# Designing a minibinder against GDP-mannose pyrophosphatase

The starting design is a 64-residue minibinder that sits along an exposed strand of its target, a GDP-mannose pyrophosphatase from Pseudomonadota. Every structure and binding effect described here is predicted by computation, and none is measured.

Target sequence: MENAAPAYEHLLEEQLESTQVFRGKLLDVRRDRVRLPDGNECLREYVRHQGAAVIIASLDDGRILFVRQHRYPLHRTFLELPAGKIDPGEEALDTASRELLEETGYRAAEWRHLGLMHPCVGYSDERIEILLARGLRREAEPNLDRGEFLDVLSLSLAEAVAAVRSGEITDAKTITGLFWAEKVLLDGW

Starting binder sequence: EIVVIFRTGNLLTVLTVDLSPNNLTWYLKIVPIDDDDDDDDDDDDDDAYDKALAIARRIIRALR

Predicted starting complex, target first:
Amino acid sequence: MENAAPAYEHLLEEQLESTQVFRGKLLDVRRDRVRLPDGNECLREYVRHQGAAVIIASLDDGRILFVRQHRYPLHRTFLELPAGKIDPGEEALDTASRELLEETGYRAAEWRHLGLMHPCVGYSDERIEILLARGLRREAEPNLDRGEFLDVLSLSLAEAVAAVRSGEITDAKTITGLFWAEKVLLDGW
Amino acid sequence: EIVVIFRTGNLLTVLTVDLSPNNLTWYLKIVPIDDDDDDDDDDDDDDAYDKALAIARRIIRALR
């Protein structure tokens, strides 16, 4: 735990025991017995996740690449920034460049790491790295994984932000990435 | 701030790493070298982009 500074030690919980209660192709679910700061014990249930990268890929005209894909747990199509899971041994840059090429066919001449988000700290250790890609050039046809289906489209930054306001975009990593990119691009962050 | 400049094939890469106390951020720019070399000197030019990313990744990892 990188931020275990001494000033926060009174909030820490001590892992006493950890049990894997389910392991599937995607989910790795654990239940830990922990000791709380007051000395009492309780159970903590959580999902381990390998992490992901999300890409704000800006075309030369300022439009941003998006994908539409079906999200089975919610039974609907979502409008999202391109994204992918970080494979073992990859850094976020590796993942972002690979996923951008695979999903959209583009390579980027510029990459900027904007930051890190945790989409659901209440029950998952998932981390999502947020990257801005510019200087895009079409290098190949999209080459999606088997079982993966998506459409690629582009929106201006203003159109994308309006889609968040209207509720057309509700995906957390996309909302976070868009507003972070807006701060970088418009406010000099 | 650390700036690293390197070449892979016909590409020049500038990697800037900002080492803040709680956050490592970085910026990478890859540009072609305007160097008229008519000899196709090796297959590295075809892989130059991927090699640039690999080098950048190693530097970023080393600075964490």
């Amino acid at each position: 735990m990188e931020n275990a500074a001494p000033a926060y030690e009174h909030l820490l919980e001590e892992q006493l025991e950890s049990t894997q209660v389910f392991r599937g192709k995607l989910l790795d679910v654990r239940r830990d017995r922990v000791r709380l700061p007051d000395g009492n014990e309780c159970l903590r249930e959580y999902v381990r996740h390998q992490g992901a990268a999300v890409i704000i890929a800006s075309l030369d005209d300022g439009r941003i690449l998006f994908v539409r894909q079906h999200r089975y747990p919610l039974h609907r199509t979502f409008l999202e920034l391109p994204a992918g899971k970080i494979d073992p041994g990859e850094e976020a840059l590796d993942t972002a460049s690979r996923e951008l090429l695979e999903e959209t066919g583009y390579r980027a001449a510029e990459w900027r790491h904007l930051g890190l988000m945790h989409p659901c700290v209440g029950y998952s250790d998932e981390r999502i790295e947020i990257l801005l890609a510019r200087g895009l050039r079409r290098e190949a046809e999209p080459n999606l994984d088997r079982g993966e289906f998506l459409d690629v489209l582009s929106l201006s930054l203003a159109e994308a932000v309006a889609a968040v306001r209207s509720g057309e975009i509700t995906d957390a990593k996309t909302i976070t990435g868009l507003f972070w990119a807006e701060k970088v691009l418009l406010d000099g962050w | 701030e650390i700036v690293v400049i390197f070449r892979t094939g016909n590409l020049l890469t500038v990697l800037t790493v900002d080492l803040s106390p709680n956050n490592l951020t970085w910026y990478l720019k890859i540009v072609p070298i305007d160097d008229d070399d008519d000899d196709d000197d090796d297959d590295d030019d075809d892989d130059a982009y991927d090699k640039a990313l690999a080098i950048a990744r190693r530097i970023i990892r080393a600075l964490r």

The binder's third strand pairs with the target's strand through backbone hydrogen bonds, from binder W26, L28 and I30 to target H113, W111 and A109, respectively. Binder W26 and L28 also rest against a hydrophobic patch formed by target L93 and W111.

The binder's helix lies alongside. Its Y49 hydrogen-bonds to target W111 and the backbone of A108, and its L53 touches target L93. Salt bridges link binder D50 to target R107, binder R57 to target D94, and binder R61 and R64 to target E91.

Each variant is built from, and compared with, the best design so far, called the reference. Changes always refer to binder residues.

## 1. L24F/L28G/R57Y

The L24F/L28G/R57Y variant is predicted to bind the target far worse. In the reference, binder L24 grazes target H113, L28 covers target L93 and W111, and R57 pairs with target D94. The variant has no reliable pose from which to read new contacts.

Glycine removes a hydrophobic side chain and tends to destabilize strands, while tyrosine cannot form a salt bridge. Either could contribute, but the changes cannot be separated. The starting design remains the reference.

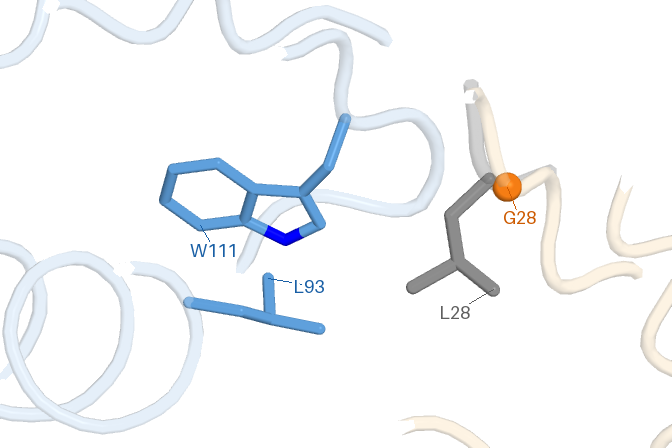
L28G is shown beside target L93 and W111, with the old side chain in gray, the new one in orange and target residues in blue. Throughout, dashed lines are the polar contacts of just the one model drawn; the text counts only contacts that most of the models share.

## 2. D46S

With D46S in place, the binder is predicted to roughly match the reference. D46, in the binder's helix, has no persistent contact with the target, whereas serine hydrogen-bonds to target R107. An exposed hydrogen bond competes with water, which may be why it adds so little. The change is not kept.

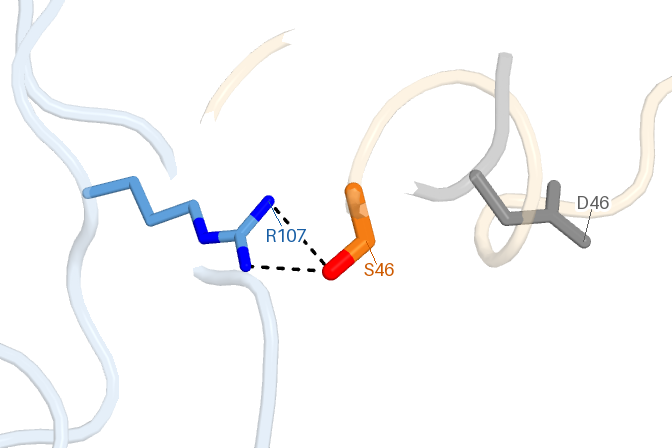
D46S is shown near target R107, with the old binder laid onto the new pose.

## 3. L11A/D46S/L53I

The predicted consequence of L11A/D46S/L53I is preserved binding. Position 11, in the binder's second strand, makes no lasting target contact with either side chain. Binder S46 again reaches target R107, and I53 lies against target L93 as leucine did. Binder R57 also gains a hydrogen bond to the backbone of target G89. These additions bring no net benefit, and the reference stands.

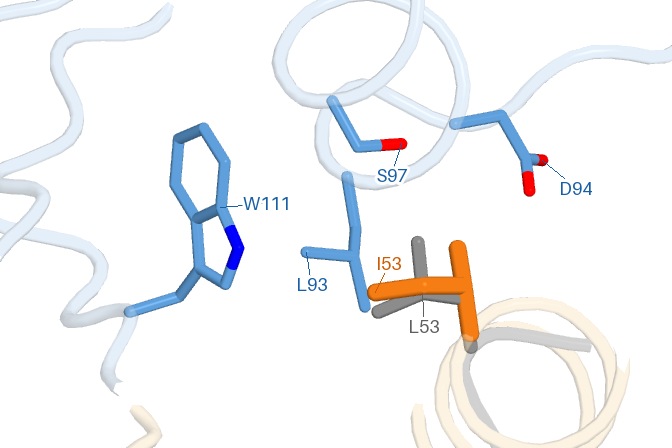
L53I is shown with target L93, D94, S97 and W111.

## 4. L28M/D50Y/R61T

For L28M/D50Y/R61T, the prediction is essentially no change in affinity. Binder M28 keeps the backbone bond and packing with target W111 but loses target L93. Binder Y50 gives up the salt bridge to target R107 and only brushes target L101, while T61 loses the bridge to target E91.

Binder D46 now pairs with target R107, although this puts it near the like-charged target E139. That replacement may offset some of the losses. None of these changes is kept.

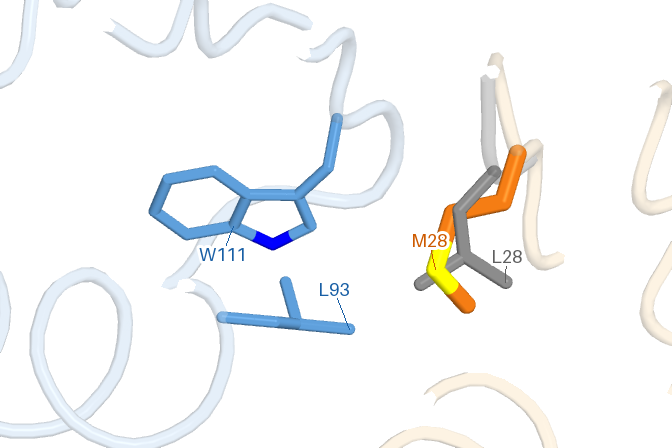
L28M is shown beside target L93 and W111.

## 5. T25P

Binding-wise, the T25P variant is predicted to be impaired. Binder T25 lightly touches target H113 and L114, and proline loses those contacts. Elsewhere, binder D46 forms a salt bridge with target R107, again close to target E139.

Such faint contacts seem unlikely to explain the loss. Proline lacks an amide hydrogen and restricts the backbone, so it may distort the strand next to binder W26. Threonine stays.

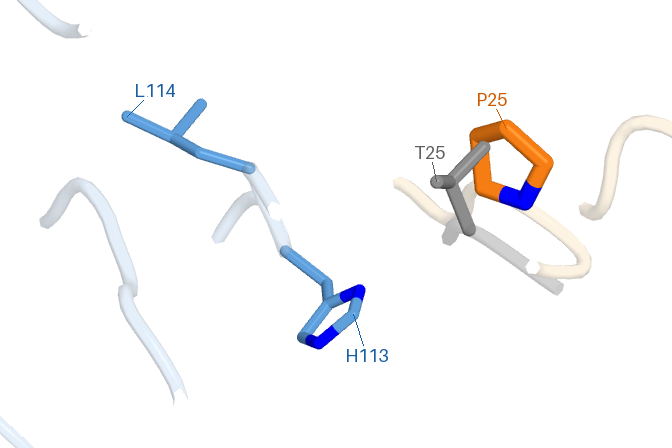
T25P is shown near target H113 and L114.

## 6. R64K

Put simply, R64K is expected to leave the binder sticking to the target much as before. At the binder's C-terminus, lysine forms the same salt bridge with target E91 as arginine. Either positive side chain appears to serve, and the reference keeps arginine.

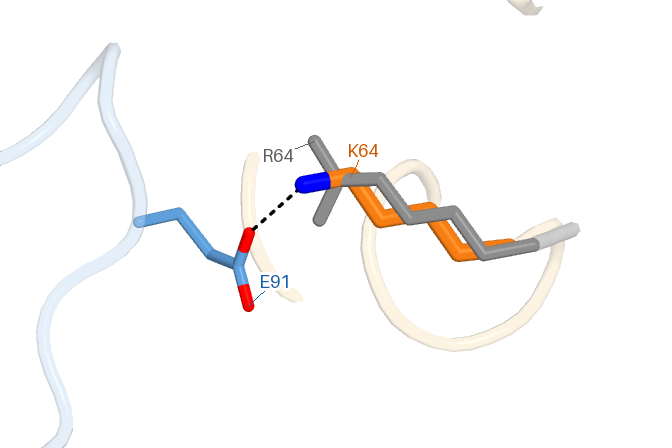
R64K is shown with target E91.

## 7. V31E/D46S/R57S

The V31E/D46S/R57S variant is predicted to bind the target better. Position 31, in the binder's third strand, has no stable target contact before or after. Binder S46 adds its hydrogen bond to target R107. Binder S57 still touches target E91 and replaces arginine's salt bridge to target D94 with a hydrogen bond.

A short polar side chain may fit here with less loss of freedom than a long arginine. However, D46S alone was neutral and the other two changes are not isolated, so none can claim the gain. All three are carried into the new reference.

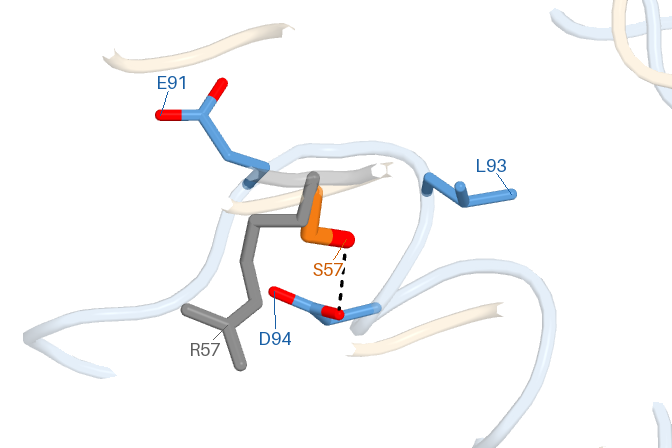
R57S is shown with target E91, L93 and D94.

## 8. L28V

With L28V in place, the binder is predicted to perform about as well as the reference. Valine retains the backbone bond to target W111 but is too short to keep leucine's packing against target L93 and W111. Its strong preference for strands may compensate, suggesting that strand pairing matters more here than reach. Leucine is retained.

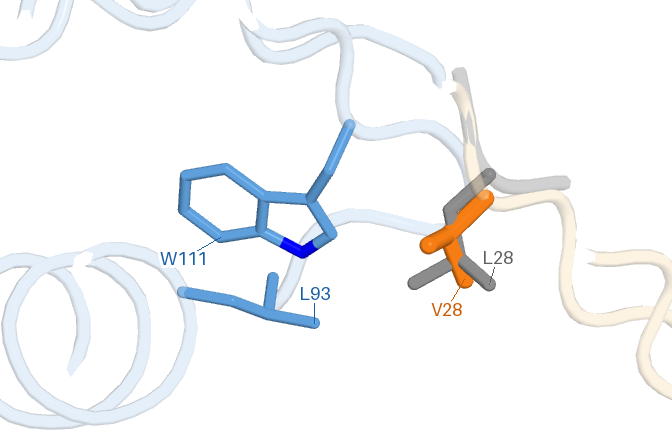
L28V is shown beside target L93 and W111.

## 9. P21L/N23F/I30R

The predicted consequence of P21L/N23F/I30R is greatly weakened binding. In the reference, binder loop residue P21 skims target M1, N23 makes no regular contact, and I30 bonds to the backbone of target A109. The variant cannot be placed on the target with confidence.

Replacing proline and asparagine could disturb the turn into the pairing strand, and arginine could unsettle the strand itself. The cause is unresolved, and the changes are dropped.

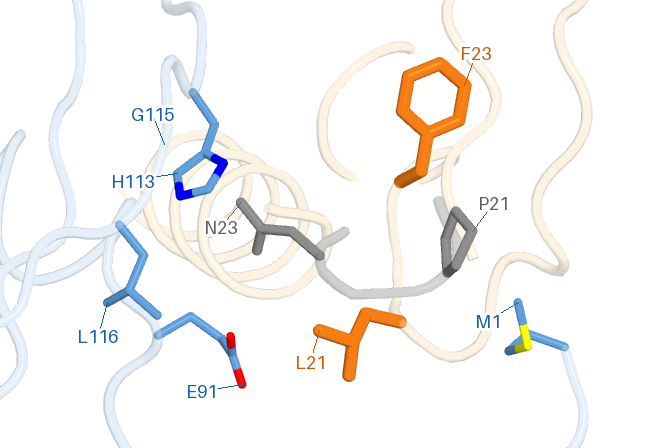
N23F and P21L are shown with target M1, E91, H113, G115 and L116, with the variant laid onto the earlier design's pose.

## 10. L53I

For L53I, the prediction is a gain of affinity. Binder L53 touches target L93, while isoleucine contacts both L93 and S97 on the same target helix. Branching closer to the backbone seems to fill this space better.

The same change was part of neutral variant 3, where the contact with target S97 was absent. Its value may therefore depend on its surroundings, such as serine one helical turn away at binder position 57. This variant becomes the reference.

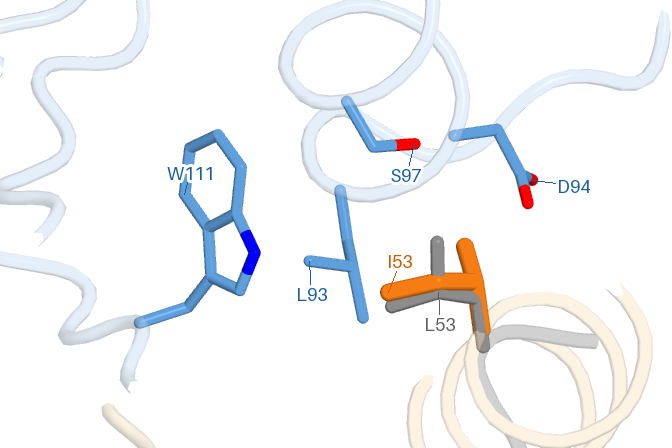
L53I is shown among target L93, D94, S97 and W111.

## 11. L24R/Y27E/K29R

Binding-wise, the L24R/Y27E/K29R variant is predicted to be about unchanged. Binder R24 grazes target H113 as leucine did. Binder E27 stays against target R112 but loses tyrosine's hydrogen bond and packing with target E110. Binder R29 now lies against E110, which lysine only brushes in the reference.

Both new charges complement their target neighbors, so the losses and gains may balance. The reference is unchanged.

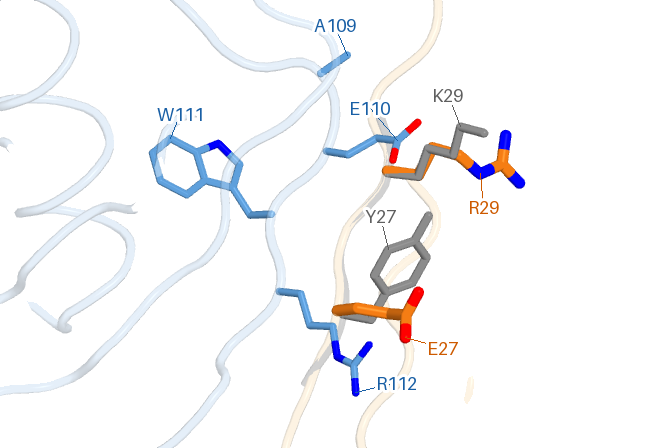
Y27E and K29R are shown along target A109, E110, W111 and R112.

## 12. L28I/I53L/S57R

Put simply, L28I/I53L/S57R is expected to make the binder stick far less tightly. Binder I28 keeps target L93 and the backbone bond to target W111, but no longer packs against that tryptophan. Binder L53 loses target S97, and R57 restores the salt bridge to target D94.

Two of these changes undo parts of earlier improvements, which plausibly contributes. Lost packing at position 28 is a weak explanation, since valine lost more without penalty. The contacts do not fully account for so large a drop, and the variant is set aside.

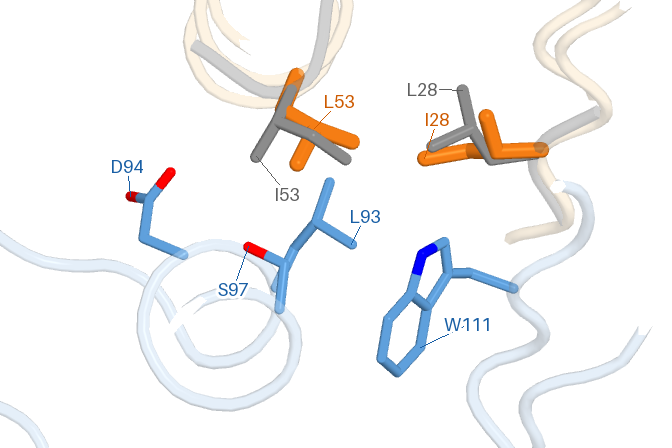
L28I and I53L are shown with target L93, D94, S97 and W111.

## 13. I60Y

The I60Y variant is predicted to bind the target worse. I60, in the binder's helix, lightly touches target E91 and L93, while tyrosine keeps only the faint contact with E91. The larger, more polar ring may fit poorly at the edge of the hydrophobic patch, or disturb the binder's own packing. Isoleucine stays.

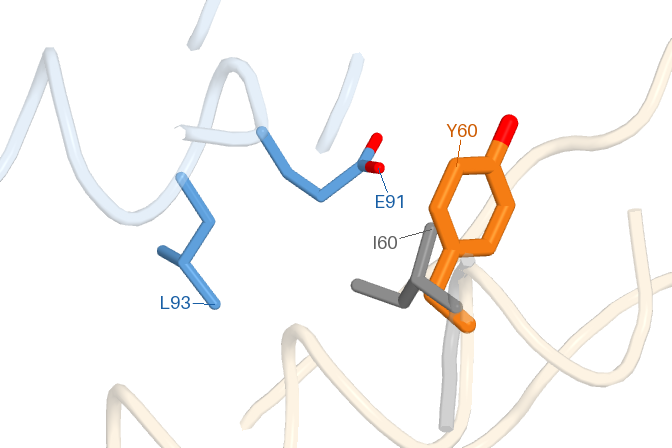
I60Y is shown near target E91 and L93.

## 14. L24M

With L24M in place, the binder is predicted to be level with the reference. Both side chains make only glancing contact with target H113. As with arginine in variant 11, this peripheral position seems tolerant. The change is not adopted.

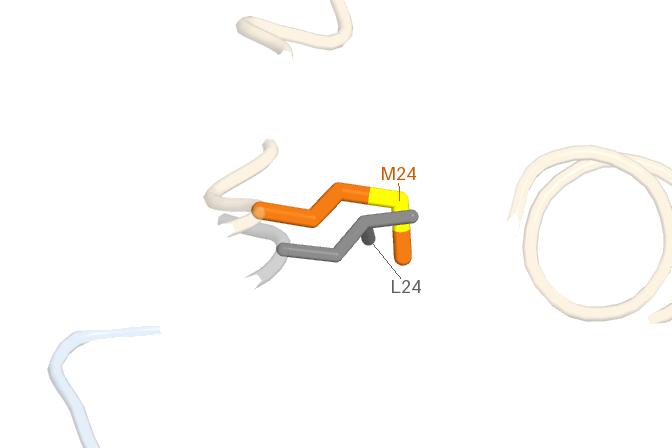
L24M is shown with no target residue close enough to be drawn.

## 15. T25D

The predicted consequence of T25D is largely preserved binding. Aspartate, like threonine, just brushes target H113. Tolerance of a charged replacement supports the inference that proline's problem at this position lies in the backbone. The reference keeps threonine.

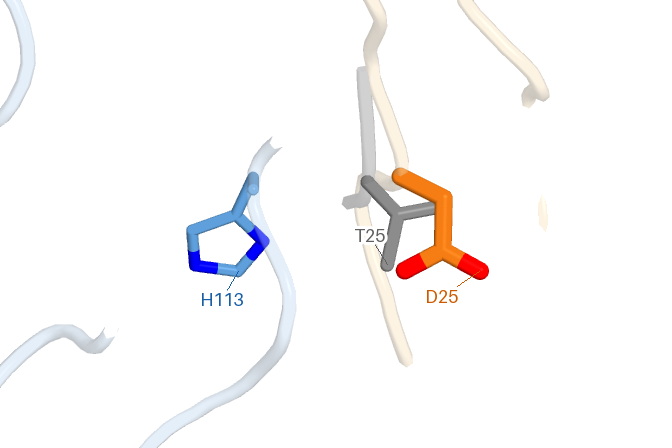
T25D is shown near target H113.

## 16. I53M/S57N/R61K

For I53M/S57N/R61K, the prediction is a loss of affinity. Binder M53 keeps target L93 but trades target S97 for W111. Binder N57 retains the contact with target E91 and the hydrogen bond to D94, and adds packing against target L93 and D94. Binder K61 still touches target E91 but loses arginine's salt bridge to it and the bond to the backbone of target G89.

The losses at positions 53 and 61 may outweigh the added packing, although threonine at 61 was tolerated in variant 4. No single change can be blamed, and none is kept.

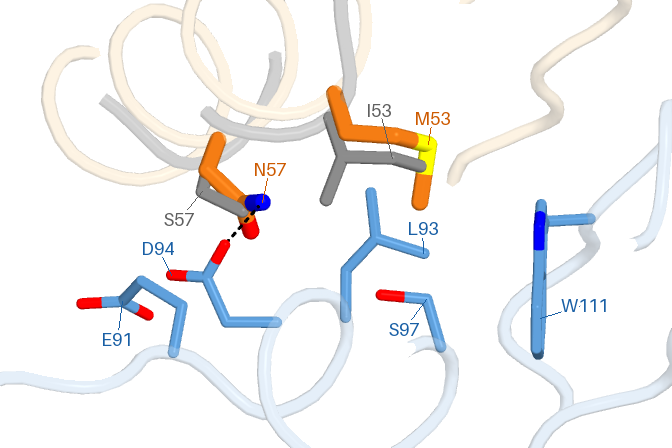
S57N and I53M are shown with target E91, L93, D94, S97 and W111.

## What the target wants from a binder

The best design overall is variant 10, which carries V31E/D46S/L53I/R57S. It is predicted to bind better than the starting design, with a confidently modelled interface.

Final binder sequence: EIVVIFRTGNLLTVLTVDLSPNNLTWYLKIEPIDDDDDDDDDDDDSDAYDKAIAIASRIIRALR

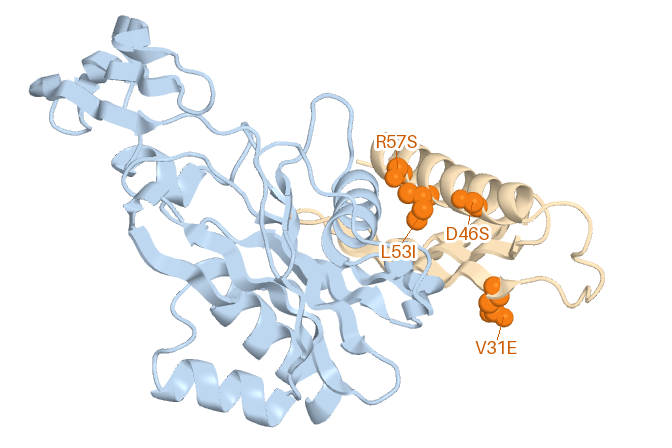
The whole final complex shows the target in pale blue and the binder in pale orange, with side chains that differ from the start as orange spheres.

The predictions favor a regular binder strand paired with target A109, W111 and H113. Binder W26 and Y49 supply broad aromatic contacts, though neither was varied. Position 28 accepts leucine, valine or methionine, while positions 24, 27 and 29 appear more permissive.

On the binder's helix, the predictions favor isoleucine at 53 against target L93 and S97, together with a small hydrogen-bonding serine at 57 facing target D94. Binder S46 and D50 meet target R107, and positive side chains at 61 and 64 complement target E91, with lysine also serving at 64. Binder E31 is carried along without an established role.

The predictions argue against proline at 25 and tyrosine at 60. Glycine at 28, and bulky loop replacements combined with arginine at 30, also deserve caution, though they appeared only in combinations. Overall, an intact strand and a close fit around target L93 appear to matter more than extra salt bridges.